Engineer: This site, on a DUF3850 domain-containing protein from an unclassified Collinsella, mixes charged, polar and greasy side chains across helices and loops. How does a nanobody cover the greasy parts without leaving polar groups stripped of water and unpaired?

The target is: MTKSTVATLKIRPSIFDLIRKGIKEYEIRDSSLEGVDIICYLDSETGAFLGSFTVDGVERVGRSADQQTIERSGVNVDTFFELFPPASVGGPDALWVAKLQKPVDINDALGIG

The starting nanobody is: QVQLQESGGGLVQAGGSLRLSCAASGQTSNVNSMGWFRQAPGKEREFVALIRLSSGKTYYADSVQGRFTISRDNAETTVYLQMNSLKPEDTAVYYCAANEDPSGTGLKGTLYWGQGTQVTVSS

Predicted starting complex, target first:
């Protein structure tokens, strides 16, 4: 039996709606998503489950993000740098960019029938 | 629509200084921040500096922190990049960028670009 690595992440419902509609194709975090196969999303305010997606690869990029990384984030440059300030404030010097592939049912994602 | 015009680029020796300017014109009332990106040949356009127009808060790429200073003219929608202690690695076309977010949501909005100004730092 092959086990899937699951990350549980909080997200604003308005941003998750972009993911659900296929408009936002990438998840970006300042902690490693390496090896993650499935992302489960919770409402950042309520903790309610919003949905889950399979991951088709994770790329590590520099913290002083290029234009492509900012565009993939689905937020504007102001919000991007509020969320991911440059490494001068002591955080990791990288970001992880996960390509979101397709929705998956939470029971299937966790292996629960 | 927002138009951006950069000026101030040129040739300078390593250790020298340059000051770039970017004037925004057109419908600028919804521009929330302005900043600078740069692109060296064969590379992606990379972030350099950003200033939020409402608060004056600034962000810098780690590679320029302490050497470059972004500032603005509150009377007009103009931003400046003071570049000190220039290195050959700073050689690039520098692009002004303006972020427009009329809804205030922080979601992807419109990012306007200038035509770019060449900065060349010789050793």

Analyst: We can follow that through mutants, comparing each with the reference, the best design so far. All structures and binding effects here are predicted, not measured. Numbering runs sequentially along each chain, without an antibody scheme.

Engineer: What does Leu111 to Asn do in the nanobody's CDR3?

Analyst: It is predicted to be harmful. A greasy side chain becomes a polar amide, but neither this mutant nor the starting design settles into a reliable pose, so contacts cannot explain why.

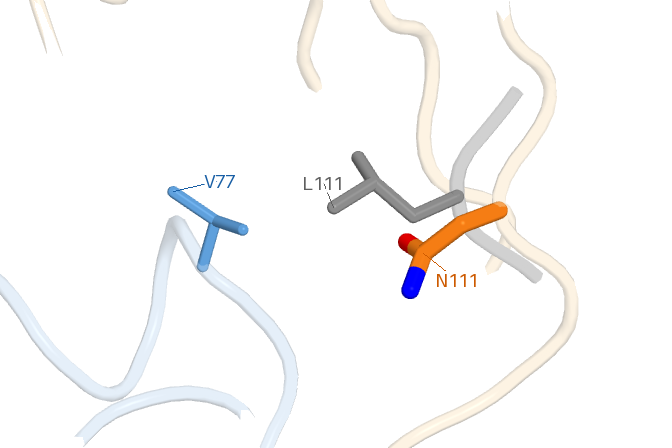
Leu111 to Asn near target Val77, with the old side chain gray, the new one orange and target residues blue. Throughout, dashed lines are the polar contacts of just the one model drawn; the text counts only contacts that most of the models share.

Engineer: What about Leu50 to His in CDR2, with Leu107 to Phe in CDR3?

Analyst: The pair underperforms in silico. Both mutations replace a branched chain with a flat ring, but the placement stays uncertain and neither can be singled out.

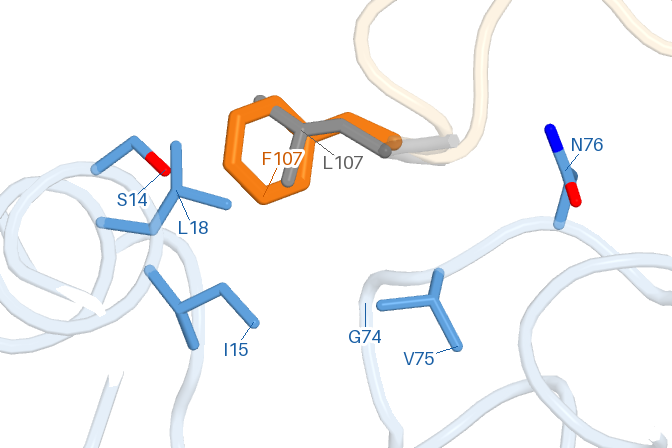
Leu107 to Phe, with target Ser14, Ile15, Leu18 and Val75.

Engineer: And Leu50 to Asp with Leu107 to Ile?

Analyst: That is computed to be unfavorable. Adding a charge is chemically more drastic than moving a branch, but there is no dependable structure to show which matters.

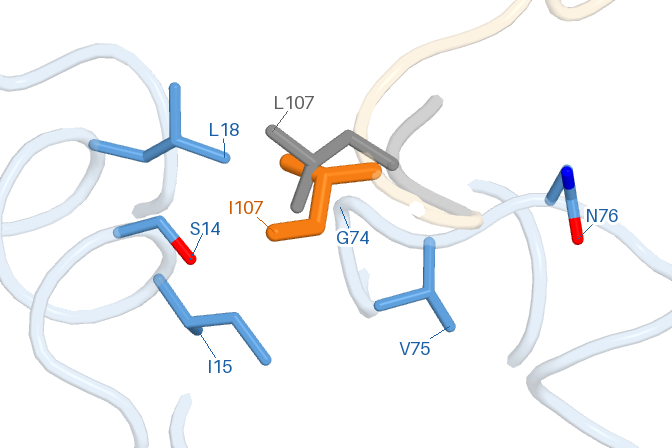
Leu107 to Ile, with target Ser14, Ile15, Leu18 and Val75.

Engineer: How does Gly106 to Asp fare in CDR3?

Analyst: It is predicted to be damaging. Aspartate adds negative charge and restricts a flexible backbone, though the unresolved pose leaves the cause open. The starting design remains the reference.

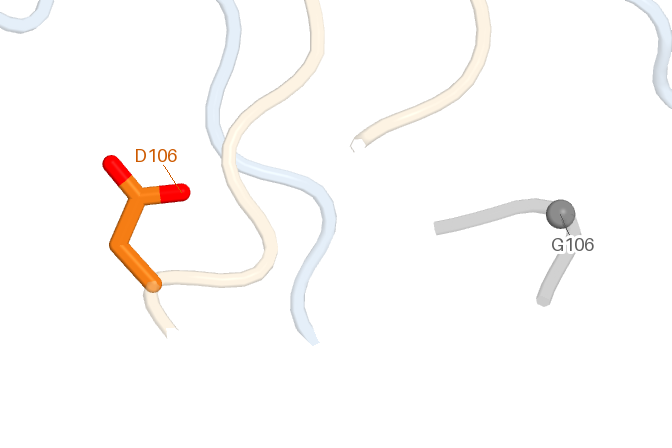
Gly106 to Asp, with the old binder laid onto the new pose and no target residue close enough to draw.

Engineer: And Asn99 to Gln, also in CDR3?

Analyst: This mutant outperforms the start by a wide margin in silico and becomes the reference. A defined pose appears, with Gln99 resting against target Asn76 and hydrogen bonding both to it and to the backbone of target Val77. The extra methylene probably positions the amide to serve both partners.

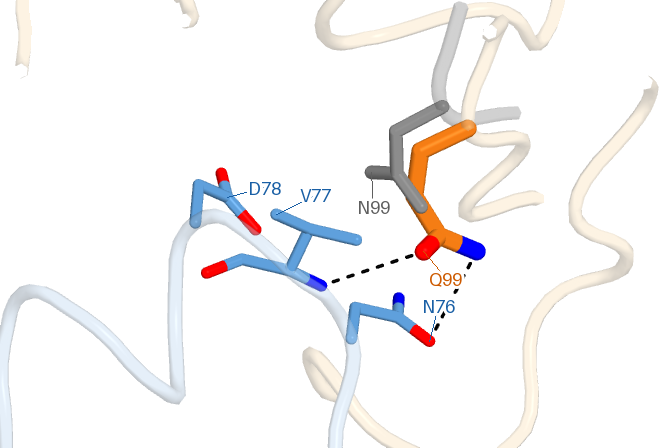
Asn99 to Gln, with target Asn76, Val77 and Asp78.

Engineer: What happens with Leu50 to Phe and Lys57 to Tyr in CDR2, plus Leu107 to Lys?

Analyst: They are predicted to destabilize the complex severely, leaving no reliable pose. In the reference, Leu50 lies against target Val77 and Asp78, Lys57 grazes target Glu82, and Leu107 sits on target Ser14, Ile15 and Val75. Putting a charge on that largely greasy patch may be costly, but the rings could also contribute.

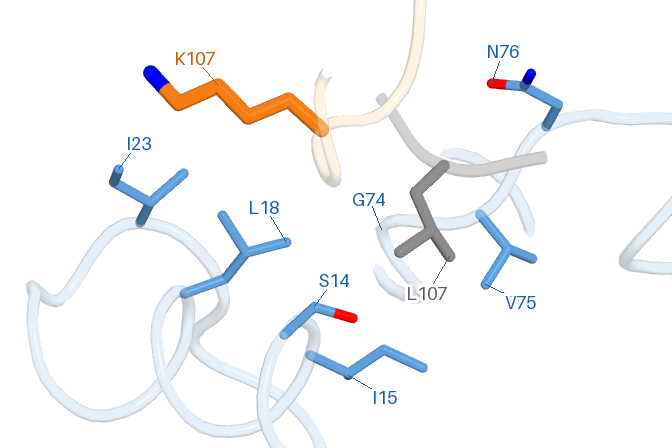
Leu107 to Lys, laid onto the earlier pose, with target Ser14, Ile15, Leu18 and Val75.

Engineer: How about Asn32 to Tyr in CDR1, with Lys57 to His?

Analyst: The combination is computed to be highly unfavorable, and its placement becomes uncertain. Asn32 hydrogen bonds to target Asp78 in the reference, and a bulky ring may be unable to reproduce that. Lys57 makes little contact, though its mutation cannot be cleared.

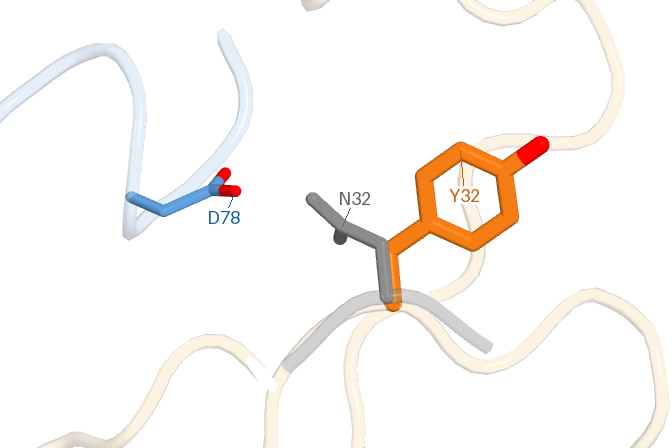
Asn32 to Tyr, with target Asp78.

Engineer: What if Gln99 goes to Asp and Asp101 to Asn, both in CDR3?

Analyst: The mutant underperforms in silico. Asp99 keeps the bond to the target's Val77 backbone, but loses the one to Asn76 and brings negative charge near target Asp78. Asn101 only brushes target Asn76, where Asp101 made a hydrogen bond. The backbone of binder Lys108 also lets go of that residue, so the cost may be spread across the network.

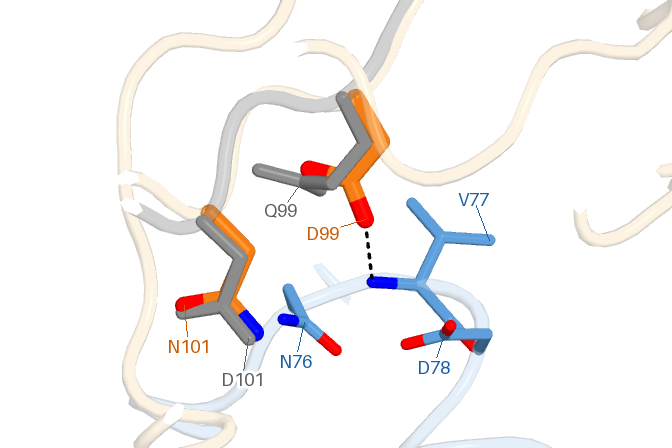
Gln99 to Asp and Asp101 to Asn, with target Asn76, Val77 and Asp78.

Engineer: And Gln99 to Glu alone?

Analyst: It is predicted to be harmful. Glu99 still bonds to the target's Val77 backbone, but its hydrogen bond to target Asn76 disappears, as do those from the backbones of binder Lys108 and Gly109. Glutamate has glutamine's length but cannot donate a hydrogen bond. With the asparagine and aspartate results, this suggests the position needs both reach and a neutral amide.

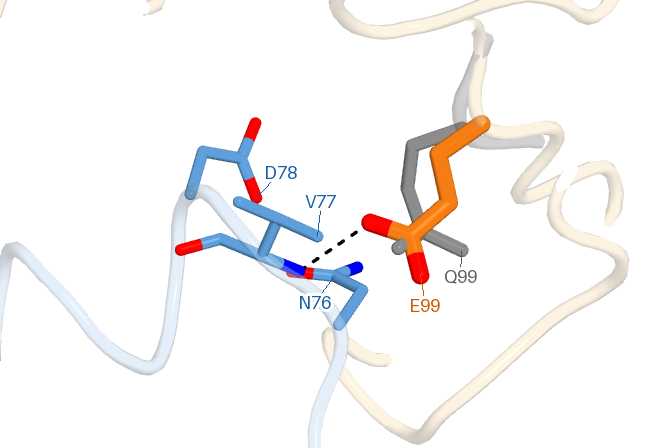
Gln99 to Glu, with target Asn76, Val77 and Asp78.

Engineer: What comes of Arg52 to Pro in CDR2, with Gly106 to Arg?

Analyst: The pair is predicted to be tolerated, with no real gain, so the reference stays. Arg52 forms salt bridges with target Asp78 and Glu82, whereas Pro52 merely rests on Asp78. Arg106 takes over both bridges and keeps glycine's backbone bond to target Asn76. Supplying the same charge from another loop may explain the even result.

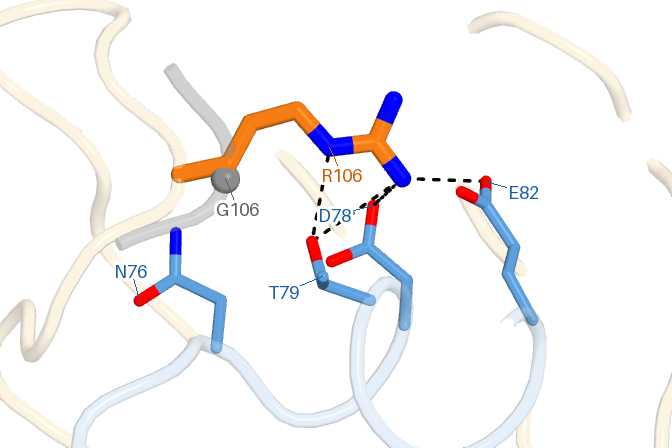
Gly106 to Arg, with target Asn76, Asp78, Thr79 and Glu82.

Engineer: What about Asn32 to Ile, with Glu100 to Arg and Asp101 to Asn in CDR3?

Analyst: These are predicted to be very damaging, and no clear pose survives. Isoleucine's side chain cannot replace Asn32's hydrogen bond to target Asp78. The other mutations alter charges beside target Asn76, which Glu100 grazes and Asp101 bonds to. Any of the three could contribute.

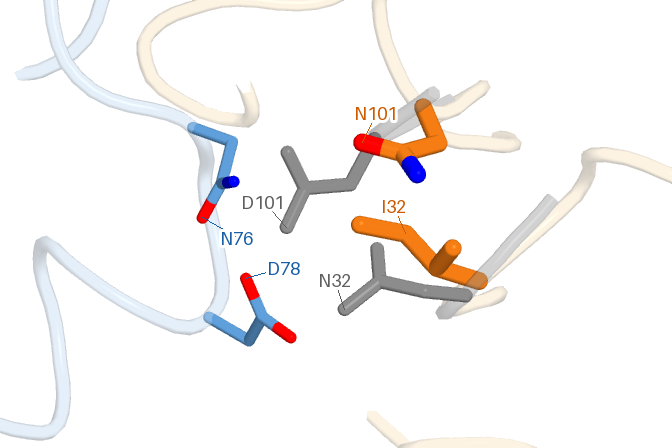
Asn32 to Ile and Asp101 to Asn, with target Asn76 and Asp78.

Engineer: And Asn32 to Asp, with Arg52 to Asp and Tyr59 to Leu in CDR2?

Analyst: In silico this underperforms badly, without a dependable pose. Two carboxylates replace partners of target Asp78, making repulsion plausible. Leucine also lacks the ring that Tyr59 lays on target Phe81 and the hydroxyl suited to its hydrogen bond with target Glu82.

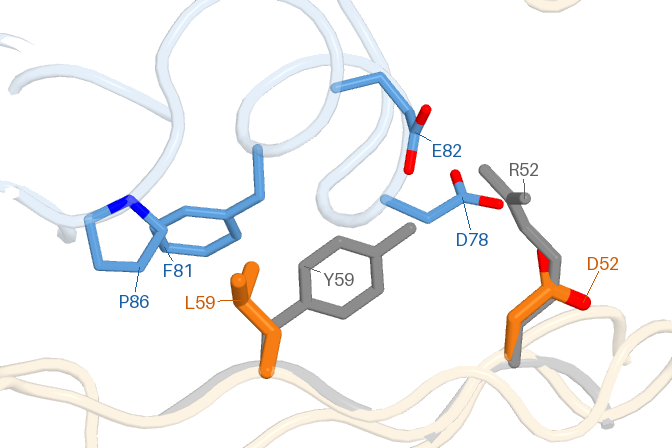
Arg52 to Asp and Tyr59 to Leu, laid onto the earlier pose, with target Asp78, Phe81, Glu82 and Pro86.

Engineer: What does Gly109 to Ala do in CDR3?

Analyst: It is computed to be strongly unfavorable. Gly109's backbone hydrogen bonds to target Asn76, which Ala109 hardly reaches. Binder Gln99 and Lys108 lose their bonds to Asn76 too, and new ones from binder Ser33 and Gln99 to target Asp78 do not compensate. The loop probably needs glycine's small size or backbone freedom here.

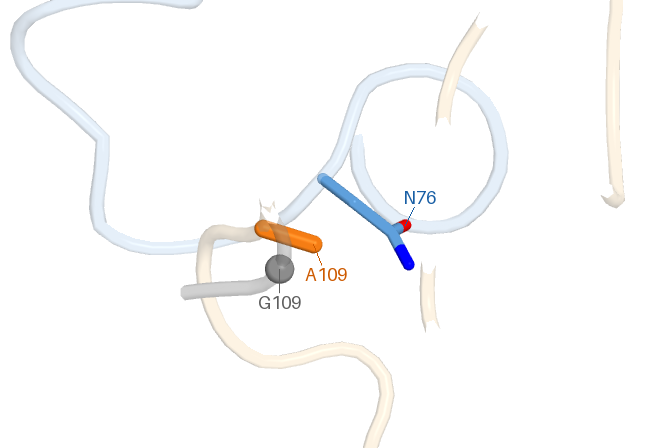
Gly109 to Ala, with target Asn76.

Engineer: How do Asp101 to Asn, Leu107 to Asp and Lys108 to Arg fare together in CDR3?

Analyst: They are predicted to destabilize the complex greatly, and the placement turns unreliable. Leu107's greasy contacts with target Ile15 and Val75 would suit a carboxylate poorly. Asp101's bond to target Asn76 is also at stake, as is Lys108's fit against target Leu18 and Ile23. Their shares cannot be separated.

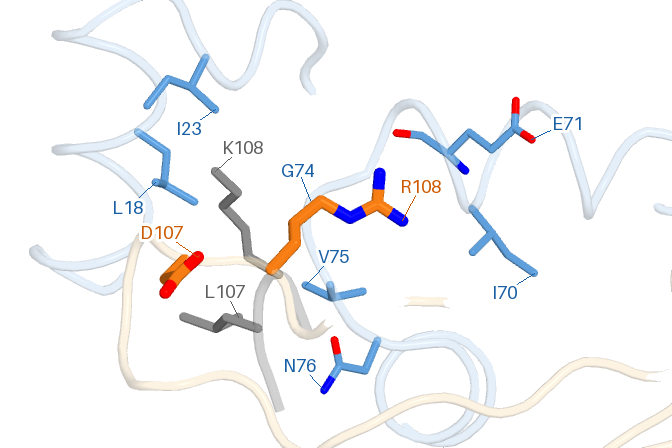
Lys108 to Arg and Leu107 to Asp, laid onto the earlier pose, with target Leu18, Ile23, Gly74, Val75 and Asn76.

Engineer: And Ser33 to Arg in CDR1, with Gly109 to Arg?

Analyst: That is predicted to be very harmful, with no trustworthy pose. Ser33 only skims target Asp78, while Gly109 bonds to target Asn76 through its backbone. Since even alanine is costly at 109, arginine there is a likely cause, although Arg33 is not tested alone.

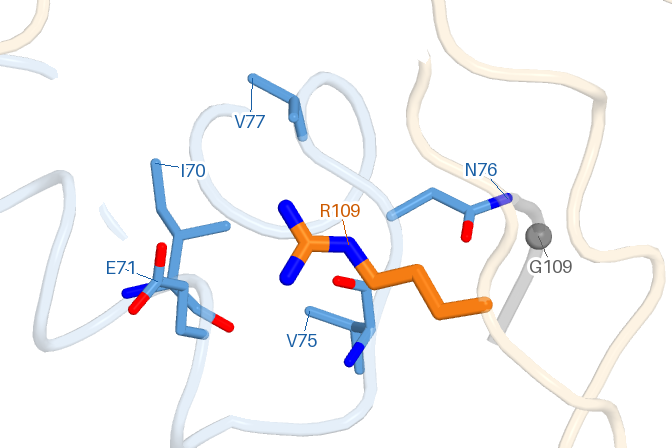
Gly109 to Arg, laid onto the earlier pose, with target Ile70, Glu71, Val75, Asn76 and Val77.

Engineer: What about Asn32 to Tyr with Gln99 to Asn?

Analyst: The mutant falls far below the reference in silico, and its pose is unresolved. It replaces the amide that bonds to target Asp78 and shortens the one linking target Asn76 and Val77. That fits the earlier preference for glutamine at 99, while leaving tyrosine's own effect unknown.

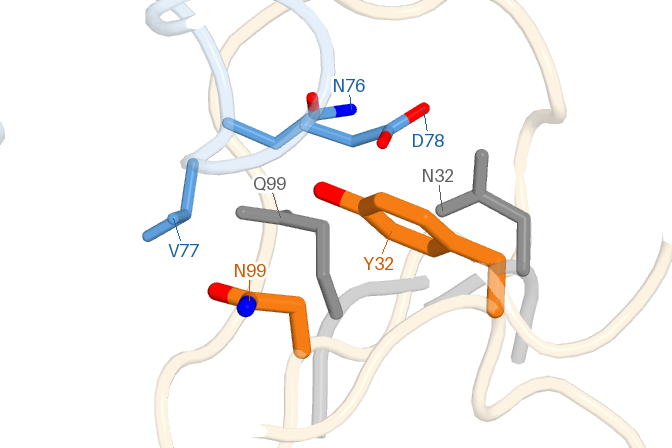
Asn32 to Tyr and Gln99 to Asn, with target Asn76, Val77 and Asp78.

Engineer: What happens with Arg52 to Asn, Tyr59 to Trp and Leu111 to Phe?

Analyst: The set is predicted to be advantageous, and all three enter the reference. Asn52 trades arginine's salt bridges for a hydrogen bond to target Asp78. Trp59 gives up tyrosine's hydrogen bond but spreads over target Phe81, Glu82 and Pro86. Phe111 sits on target Val77, as leucine did. Broader aromatic packing may outweigh the lost polar contacts, though no mutation is isolated.

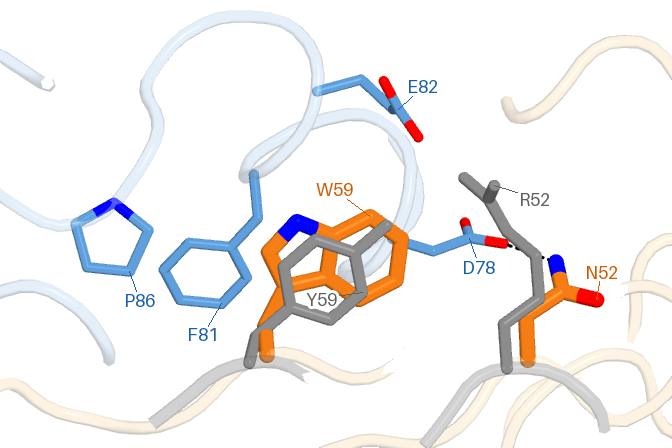
Tyr59 to Trp and Arg52 to Asn, with target Asp78, Phe81, Glu82 and Pro86.

Engineer: And Leu50 to Val with Gly106 to Arg?

Analyst: These are predicted to stabilize the complex, and both are kept. Val50 retains leucine's contacts with target Val77 and Asp78, while binder framework Phe47 gains packing on Val77 and a backbone hydrogen bond to target Gln67. Arg106 keeps the backbone bond to target Asn76, lies along Thr79 and forms a salt bridge with Glu82, despite the like charge of target Arg12 nearby. It may restore the pairing lost with Arg52, but the credit belongs to both mutations together.

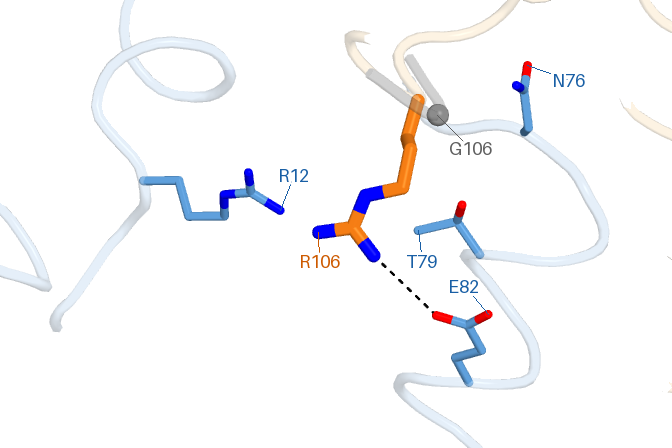
Gly106 to Arg, with target Arg12, Asn76, Thr79 and Glu82.

Engineer: Which design is best overall?

Analyst: That one, which far outperforms the start in silico, although its predicted interface is only moderately certain. It carries Leu50 to Val, Arg52 to Asn, Tyr59 to Trp, Asn99 to Gln, Gly106 to Arg and Leu111 to Phe.

Its sequence is: QVQLQESGGGLVQAGGSLRLSCAASGQTSNVNSMGWFRQAPGKEREFVAVINLSSGKTWYADSVQGRFTISRDNAETTVYLQMNSLKPEDTAVYYCAAQEDPSGTRLKGTFYWGQGTQVTVSS

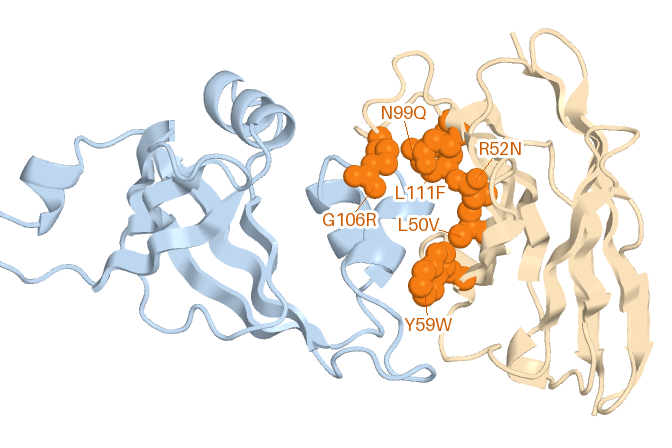
The whole final complex, with the target pale blue, the binder pale orange and side chains that differ from the start as orange spheres.

Engineer: So what does this target want from a binder?

Analyst: Above all, the predictions favor hydrogen bonds around target Asn76, supplied by glutamine at binder position 99 and the CDR3 backbone, with glycine at 109. Those two positions have the clearest single-mutation evidence.

More tentatively, they favor nonpolar cover for target Val77 from binder Phe47, Val50 and Phe111, a broad ring at 59 over target Phe81 and Pro86, and leucine at 107 near target Leu18. The target's acids are met by neutral amides at binder 32 and 52 for Asp78, and arginine at 106 for Glu82.

They disfavor shortening or charging Gln99 and adding a side chain at 109. Judging from combined mutations, it also seems best to avoid charge at 107 and carboxylates facing target Asp78.